# Fitting a nanobody to the strand face of a ParE-like toxin

How can a binder cover a greasy patch while also satisfying the polar groups around it? That is the problem on this ParE-like toxin, from a type II ParDE toxin-antitoxin system of Actinomycetes. Its strands expose hydrophobic side chains beside an acid and a histidine, and the neighboring loops offer backbone groups that can accept or donate hydrogen bonds.

Target sequence: MTEWTWEYVPDAEQVVGNMAPEIKHDVERLAQGLADAAAVRHLGDAPVAESGVSRLFNHAEGRLILWYMEHRHLRLVFVVRVQYWPVTDEW

Starting nanobody: QVQLQESGGGLVQAGGSLRLSCAASGNISNLFEMGWYRQAPGKEREFVAGIVGKYRYYADSVKGRFTISRDNAKNTVYLQMNSLKPEDTAVYYCAAYDFVEPGTYWGQGTQVTVSS

The predicted pose of the binder on its target:
């Protein structure tokens, strides 16, 4: 089985370093989900002779938006930006 | 606006080595990937090597002979080309991918000629 994983780009400190540990955990869970989905989506694809980098995608869930790219040659999801904001319910 | 300037091309005998450089300048903070492509006469441009963060990857035809590297302080990417073959003769282009304004920036190219 061809397995996909994920990484922060350029690194975790720059992408989520300012976030609380529970938020980082949520990002990690979502990022792995994106990698698992990419593995299914690209199952059986021929080897890539070129870069294989995707356009920029986003995934919004709860108070998080993950901005990511898929790299088919490396079989990696690269999380390049994370947005998190508090929800203001009643004003 | 990103500008890419290649250098280091030239004429070399088969079995020889060359090192290409690609200096990136301008609005470079959003660059995701940098790499090298090449185009031989009468052929389509083909991927050679790429670098994303700590990851480096290569076309099968150059794996084991070429090494891509980056000097972040200089915003420069290098391609060390060893054990060159006549088939490696091409114009080599530096490429950079921007994730904010999706698209590829290209340099003007540097000629590599490998003589037998």
């Amino acid at each position: 089985m061809t397995e996909w994983t994920w990484e922060y780009v350029p690194d975790a400190e720059q992408v989520v370093g300012n976030m609380a540990p529970e938020i980082k955990h949520d990002v990690e869970r979502l990022a792995q989900g994106l990698a698992d989905a990419a593995a299914v989506r690209h199952l059986g694809d021929a080897p890539v002779a070129e870069s294989g980098v995707s356009r920029l995608f986003n995934h919004a869930e709860g108070r998080l938006i993950l901005w990511y790219m898929e790299h088919r040659h490396l079989r990696l999801v690269f999380v390049v930006r994370v947005q998190y904001w508090p929800v203001t319910d009643e004003w | 606006q990103v500008q890419l300037q290649e250098s280091g091309g030239g004429l070399v005998q088969a079995g020889g080595s060359l090192r290409l450089s690609c200096a990136a300048s301008g609005n470079i903070s959003n660059l995701f990937e940098m790499g090298w492509y090449r185009q031989a006469p009468g052929k389509e441009r083909e991927f050679v090597a790429g670098i994303v963060g700590k990851y480096r990857y290569y076309a099968d035809s150059v794996k084991g002979r070429f090494t891509i590297s980056r000097d972040n302080a200089k915003n420069t990417v290098y391609l060390q080309m060893n054990s060159l073959k006549p088939e490696d003769t091409a114009v080599y282009y530096c490429a950079a991918y921007d994730f904010v304004e999706p698209g590829t920036y290209w340099g003007q190219g540097t000629q590599v000629t490998v003589s037998s």

Residues are numbered sequentially along each chain, without an antibody numbering scheme. All structures and outcomes here are computed rather than measured, with each effect judged by comparing predicted interfaces.

At the start, the binder's Phe32 in CDR1 sits among target Val9, Val53, Met69, Phe78 and Val80. From CDR2, Tyr55 hydrogen-bonds to target Glu7, and Tyr57 to target Ser51 and His71. From CDR3, Tyr97 and Phe99 rest against target Met69. Every mutation below is in the binder and is made on the best design so far.

## CDR2 and the edge of the strands

Gly53 to Arg, in CDR2, is computed to be favorable. The glycine has no lasting contact, whereas arginine forms a salt bridge with target Glu7, hydrogen-bonds to the backbone of target Pro10 and lies along target Val9 and Phe78. A long aliphatic stem with a charged tip seems to suit this boundary between greasy and polar surface. Although binder Val52 loses contact with target Phe78, Arg53 is carried forward.

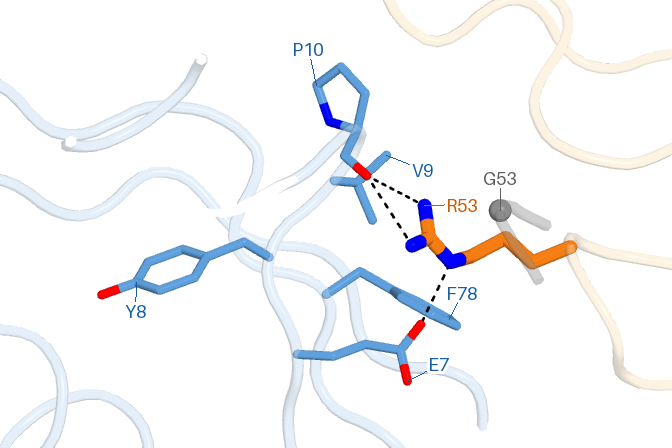
Gly53 to Arg near target Glu7, Val9, Pro10 and Phe78, with the old side chain gray, the new one orange and target residues blue. In every panel, a dashed line is a polar contact in that particular model; a bond that most other predictions lack is treated as absent in the text.

## The hydrophobic patch and its surroundings

Tyr97 to Phe, in CDR3, is computed to be about neutral. Without its hydroxyl, the ring touches target Val53 instead of target Met69, apparently trading one hydrophobic contact for a comparable one. Tyr97 stays.

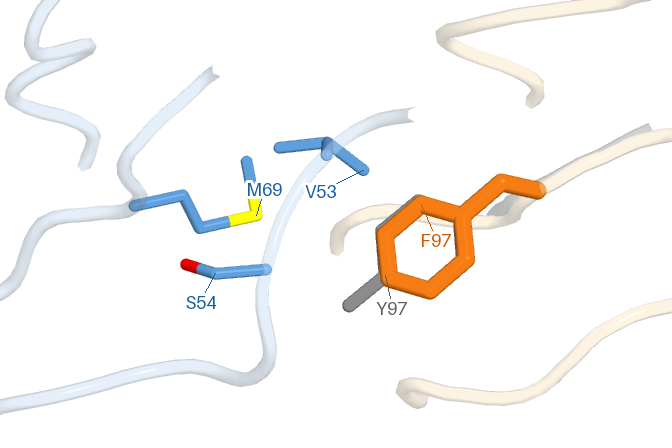
Tyr97 to Phe beside target Val53, Ser54 and Met69.

The mutant combining Phe32 to Tyr, Glu33 to Phe, Arg53 to Ile and Tyr55 to Glu is computed to be strongly unfavorable and is dropped. It has no reliable predicted placement on the toxin. The mutations remove the groups that bond to target Glu7 and His71, and put an acid where Tyr55 meets Glu7. Charge repulsion is plausible, but no single mutation can be blamed.

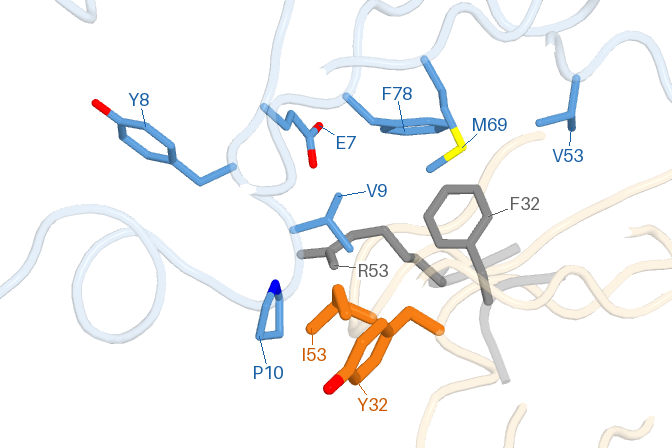
Arg53 to Ile and Phe32 to Tyr, with target Glu7, Val9, Val53, Met69 and Phe78.

For Phe32 to Leu, the computed effect is essentially nil. Leucine keeps the ring's contacts with target Val9, Val53 and Phe78 but falls short of Met69, while binder Val52 regains target Phe78. This suggests that the patch accepts an aliphatic side chain as well as an aromatic one. The best design so far retains Phe32.

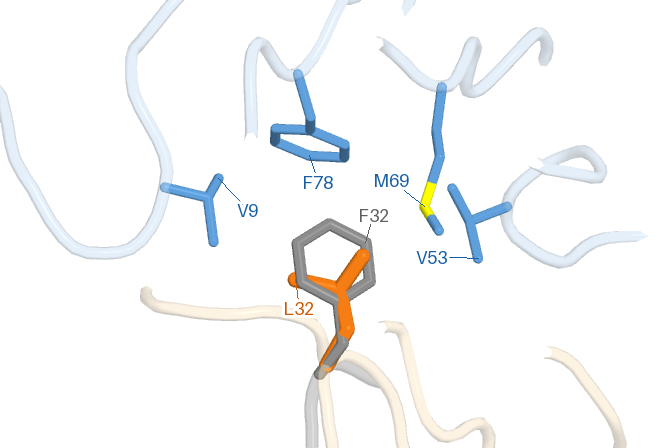
Phe32 to Leu among target Val9, Val53, Met69 and Phe78.

Together, Phe32 to Tyr, Arg53 to Leu, Tyr55 to Ile and Tyr97 to Asn are computed to be highly unfavorable. The binding mode becomes uncertain, so new contacts cannot be read. Leucine and isoleucine cannot replace the polar bonds to target Glu7, and the other mutations add polarity near the greasy patch. Either could contribute, and none is kept.

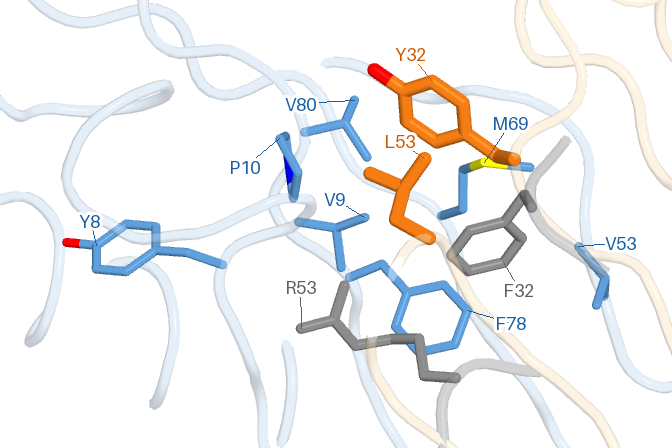
Phe32 to Tyr and Arg53 to Leu, with target Val9, Pro10, Val53, Met69 and Phe78.

Pairing Phe99 to Leu with Glu101 to Leu, both in CDR3, is computed to be favorable. In the best design so far, Phe99 only grazes target Met69, and leucine settles against it more fully. Position 101 has no persistent contact before or after. Elsewhere, binder Glu33 gains contact with target Gly52 and a hydrogen bond to the backbone of target Val53. The binder may be seating more closely, though the two mutations cannot be separated. Both are carried forward.

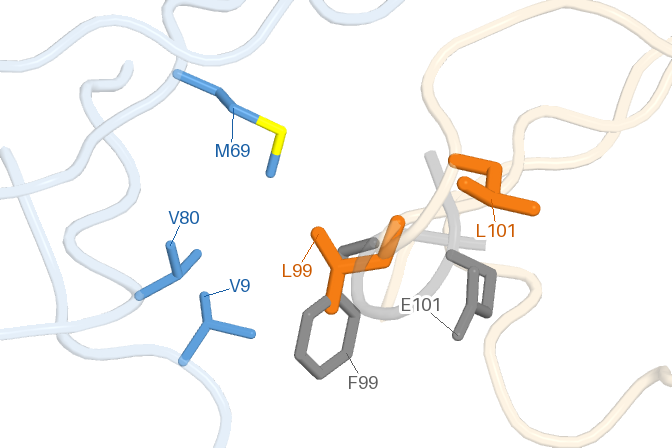
Phe99 to Leu and Glu101 to Leu, with target Val9, Met69 and Val80.

## The histidine rim and the Glu7 edge

Arg53 to Leu, Tyr57 to Trp, Tyr97 to Asn and Leu99 to Arg are jointly computed to be very unfavorable, and the nanobody shifts on the target. Leu53 touches target Val9 and Pro10 but lacks the salt bridge and backbone bonds of arginine. Trp57 still touches target His71, without the hydrogen bond. Asn97 keeps the tyrosine's bond to the backbone of target Ser54, and Arg99 leaves target Met69 for Pro10 and Val80. Binder Phe32 also loses target Val53 and Phe78. The new contacts apparently cannot repay these losses, and the mutant is set aside.

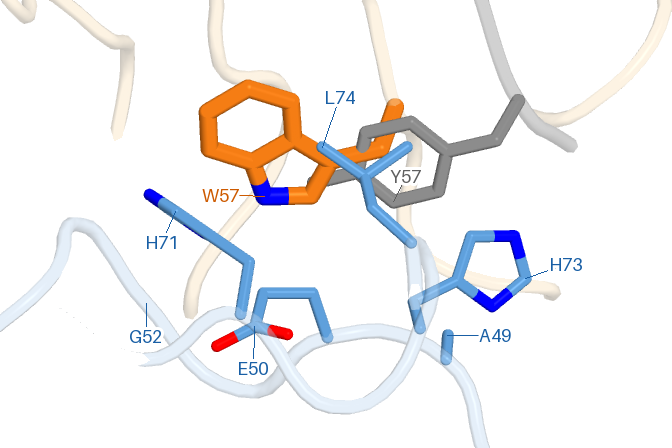
Tyr57 to Trp near target Glu50, His71, His73 and Leu74.

Tyr58 to Trp, in CDR2, is computed to make little difference. The tyrosine only brushes target His73 and tryptophan finds no stable partner, as fits a peripheral position. Binder Tyr97 loses its bond to the backbone of target Ser54, with no evident net cost. Tyr58 remains.

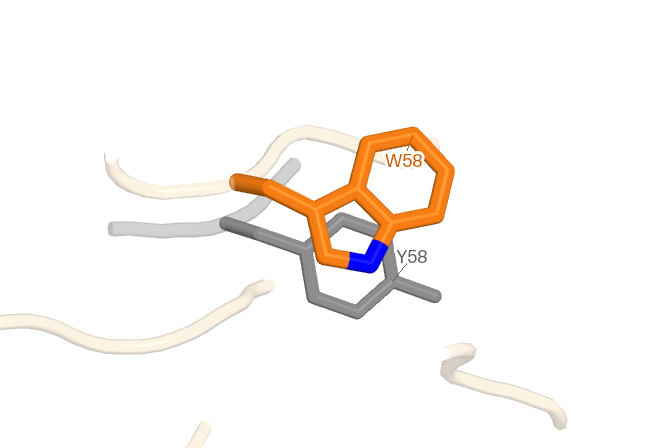
Tyr58 to Trp, with no target residue close enough to be drawn.

Arg53 to Ala is computed to be strongly unfavorable. Arginine ties target Glu7 to the binder and bonds to the backbone of target Tyr8 and Pro10, whereas alanine scarcely reaches target Val9. Binder Glu33 also loses its hold on target Gly52 and Val53. Binder Val52 and Tyr55 gain contact with target Phe78, and Tyr97 with target Met69, but this extra packing seems a poor substitute for the polar network. Arg53 stays.

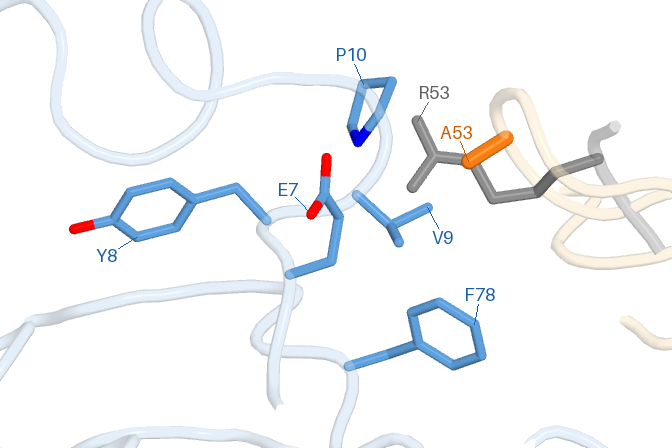
Arg53 to Ala beside target Glu7, Tyr8, Val9, Pro10 and Phe78.

With Arg53 to Phe, the computed effect is again very unfavorable, and the complex has no dependable predicted arrangement. Phenylalanine offers bulk but can neither pair with target Glu7 nor donate hydrogen bonds to the backbone. Taken with alanine, this suggests that the position needs arginine's polar chemistry more than mere filling. The mutant is dropped.

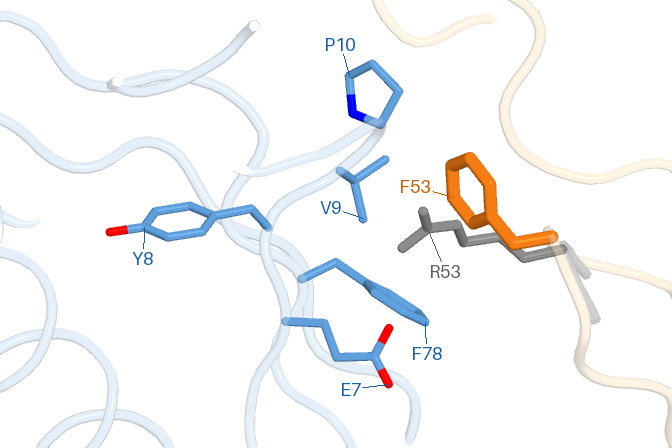
Arg53 to Phe, with target Glu7, Tyr8, Val9, Pro10 and Phe78.

## The loop around target Val53 and its neighbors

Tyr97 to Phe, now on the design carrying Leu99 and Leu101, is computed to be unfavorable. Both rings touch target Val53, but here the tyrosine also hydrogen-bonds to the backbone of target Ser54. That bond was absent when the same swap was neutral, which may explain the difference, although the Trp58 mutant loses it without penalty. Tyr97 is retained.

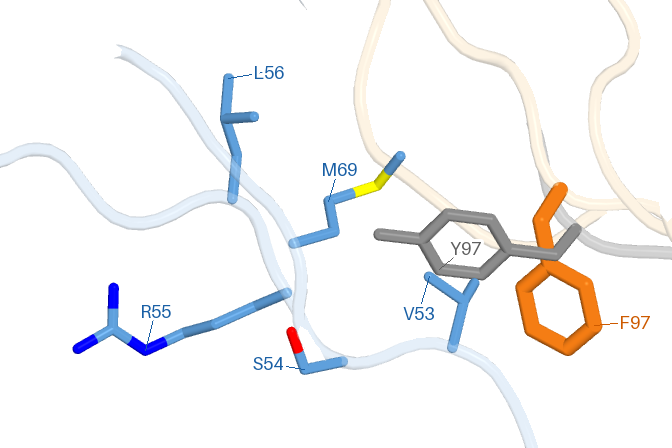
Tyr97 to Phe near target Val53, Ser54, Arg55 and Met69.

The combination of Glu33 to Asp, Val52 to Phe, Tyr55 to Asn and Tyr57 to Trp is computed to be highly unfavorable and is not kept. Its position on the toxin is unresolved. The shorter Asp33 may not reach target Val53 and His71, and Asn55 lacks the ring that covers target Leu74 and Leu76. Larger side chains at 52 and 57 could crowd the area around target His71. These possibilities cannot be told apart.

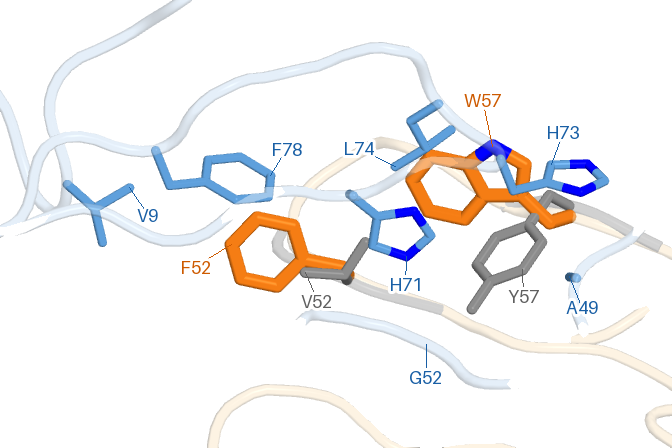
Tyr57 to Trp and Val52 to Phe, laid onto the earlier design's pose near target His71, His73, Leu74 and Phe78.

Phe32 to Asn is computed to be unfavorable by a wide margin. Asparagine holds none of the ring's contacts with target Val9, Val53, Met69 and Phe78. Binder Arg53 and Tyr97 also lose their backbone bonds to target Tyr8 and Ser54, respectively. Since leucine is tolerated at a similar size, the likely requirement is hydrophobic character. Phe32 stays.

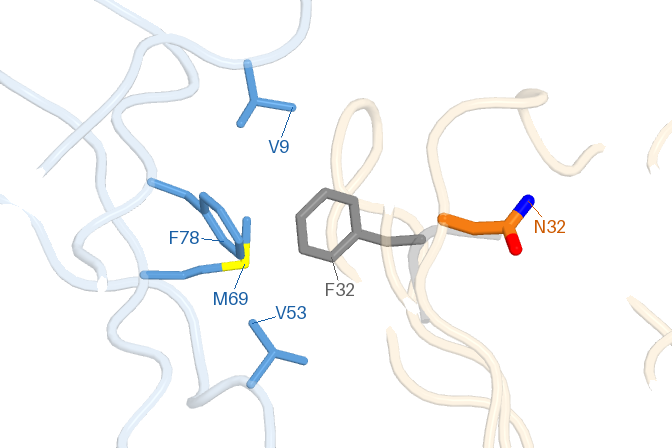
Phe32 to Asn among target Val9, Val53, Met69 and Phe78.

Leu31 to Ile, Phe32 to Leu, Arg53 to Gly and Leu99 to Val together are computed to be strongly unfavorable, leaving no trustworthy docked structure. Position 31 had no regular contact, and Leu32 was tolerated earlier. Losing the arginine's bonds is a natural suspect, but smaller side chains at 32 and 99 may also leave target Met69 uncovered. None is carried forward.

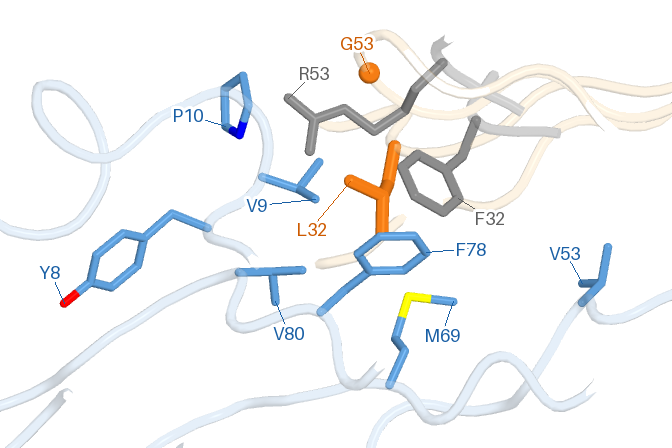
Phe32 to Leu and Arg53 to Gly, with target Val9, Pro10, Val53, Met69 and Phe78.

## CDR3 and the outer contacts

Pro102 to Gln, in CDR3, is computed to be favorable. Proline makes no sustained contact, while glutamine hydrogen-bonds to the backbone of target Leu56. Its flexible amide seems well suited to reaching this loop, and removing proline may also relax CDR3. Binder Tyr97 gives up its bond to target Ser54, yet the mutant becomes the best design so far.

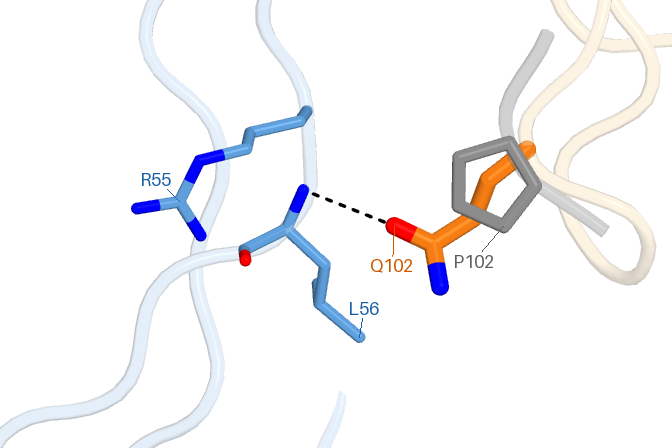
Pro102 to Gln beside target Arg55 and Leu56.

The computed effect of Phe32 to Trp, Tyr55 to Pro, Tyr58 to Phe and Gln102 to Val is very unfavorable, and the binder changes position. Trp32 keeps the same hydrophobic partners, but Pro55 leaves target Glu7, Leu74 and Leu76 for Pro10. Position 58 loses a backbone hydrogen bond to target His73, and Val102 touches target Arg55 instead of bonding to Leu56. Framework residues Tyr37 and Phe47 find new contacts as binder Glu33 loses target Gly52 and Val53. Covering the greasy patch appears insufficient when the surrounding bonds go. The mutant is dropped.

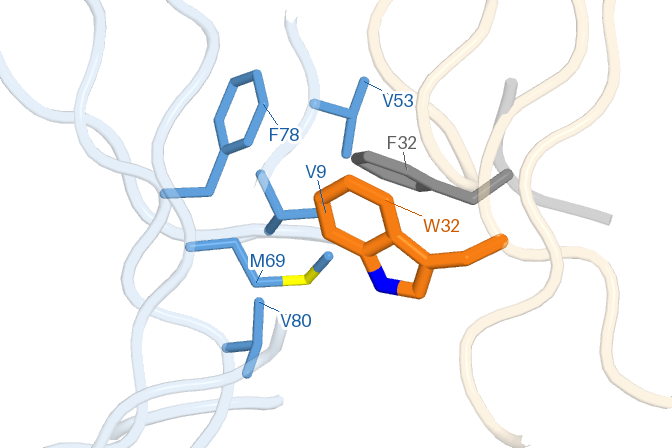
Phe32 to Trp among target Val9, Val53, Met69, Phe78 and Val80.

Combining Met34 to Thr, Lys54 to Arg, Arg56 to Thr and Tyr97 to Phe is computed to be favorable. In CDR2, Arg54 forms a salt bridge with target Glu7 that lysine did not make, and Thr56 lightly brushes target Leu74. Position 34 stays out of contact. Phe97 keeps the contact with target Val53, and the hydroxyl it lacks was no longer bonded to Ser54. The added salt bridge is a plausible source of the gain, though it is not tested alone. All four mutations are kept.

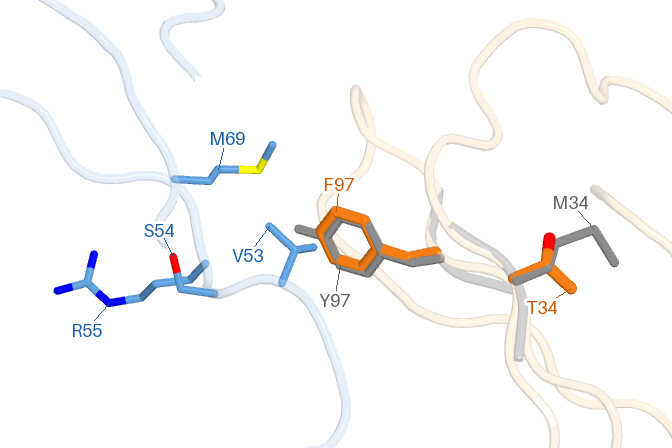
Tyr97 to Phe and Met34 to Thr, with target Val53, Ser54, Arg55 and Met69.

## What the target wants

This last mutant is the best design overall. Its interface is confidently predicted and is computed to be far more favorable than the starting one.

Final nanobody: QVQLQESGGGLVQAGGSLRLSCAASGNISNLFETGWYRQAPGKEREFVAGIVRRYTYYADSVKGRFTISRDNAKNTVYLQMNSLKPEDTAVYYCAAFDLVLQGTYWGQGTQVTVSS

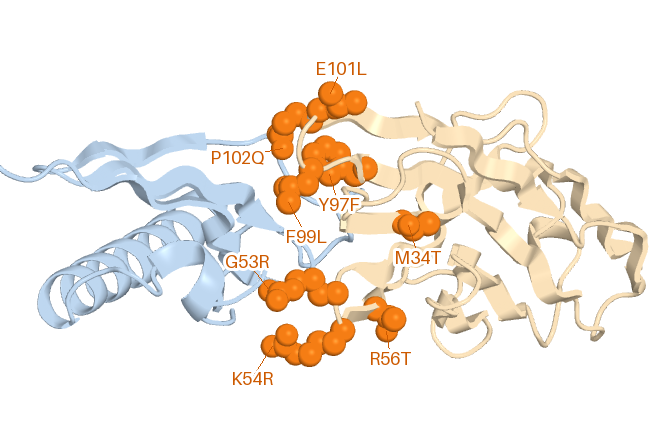
The final complex, with the target pale blue, the binder pale orange and side chains that differ from the start as orange spheres.

The predictions favor a hydrophobic center surrounded by well-placed polar bonds. Binder position 32 needs a greasy side chain, phenylalanine or leucine, against target Val9, Val53 and Phe78. Phe97 and Leu99 extend that cover over target Val53 and Met69, although the preference at 97 depends on context.

At the edges, the clearest preference is for binder Arg53, which bridges target Glu7 and the nearby backbone. Binder Arg54 and Tyr55 also engage that acid, and Gln102 reaches the backbone of target Leu56. Binder Glu33 and Tyr57 hold target His71 and the loop around Gly52. They and Tyr55 are only ever replaced in combination, so their individual importance is less certain.

The predictions argue against a small polar residue at binder position 32, a small or purely hydrophobic one at 53, and giving up several edge hydrogen bonds at once.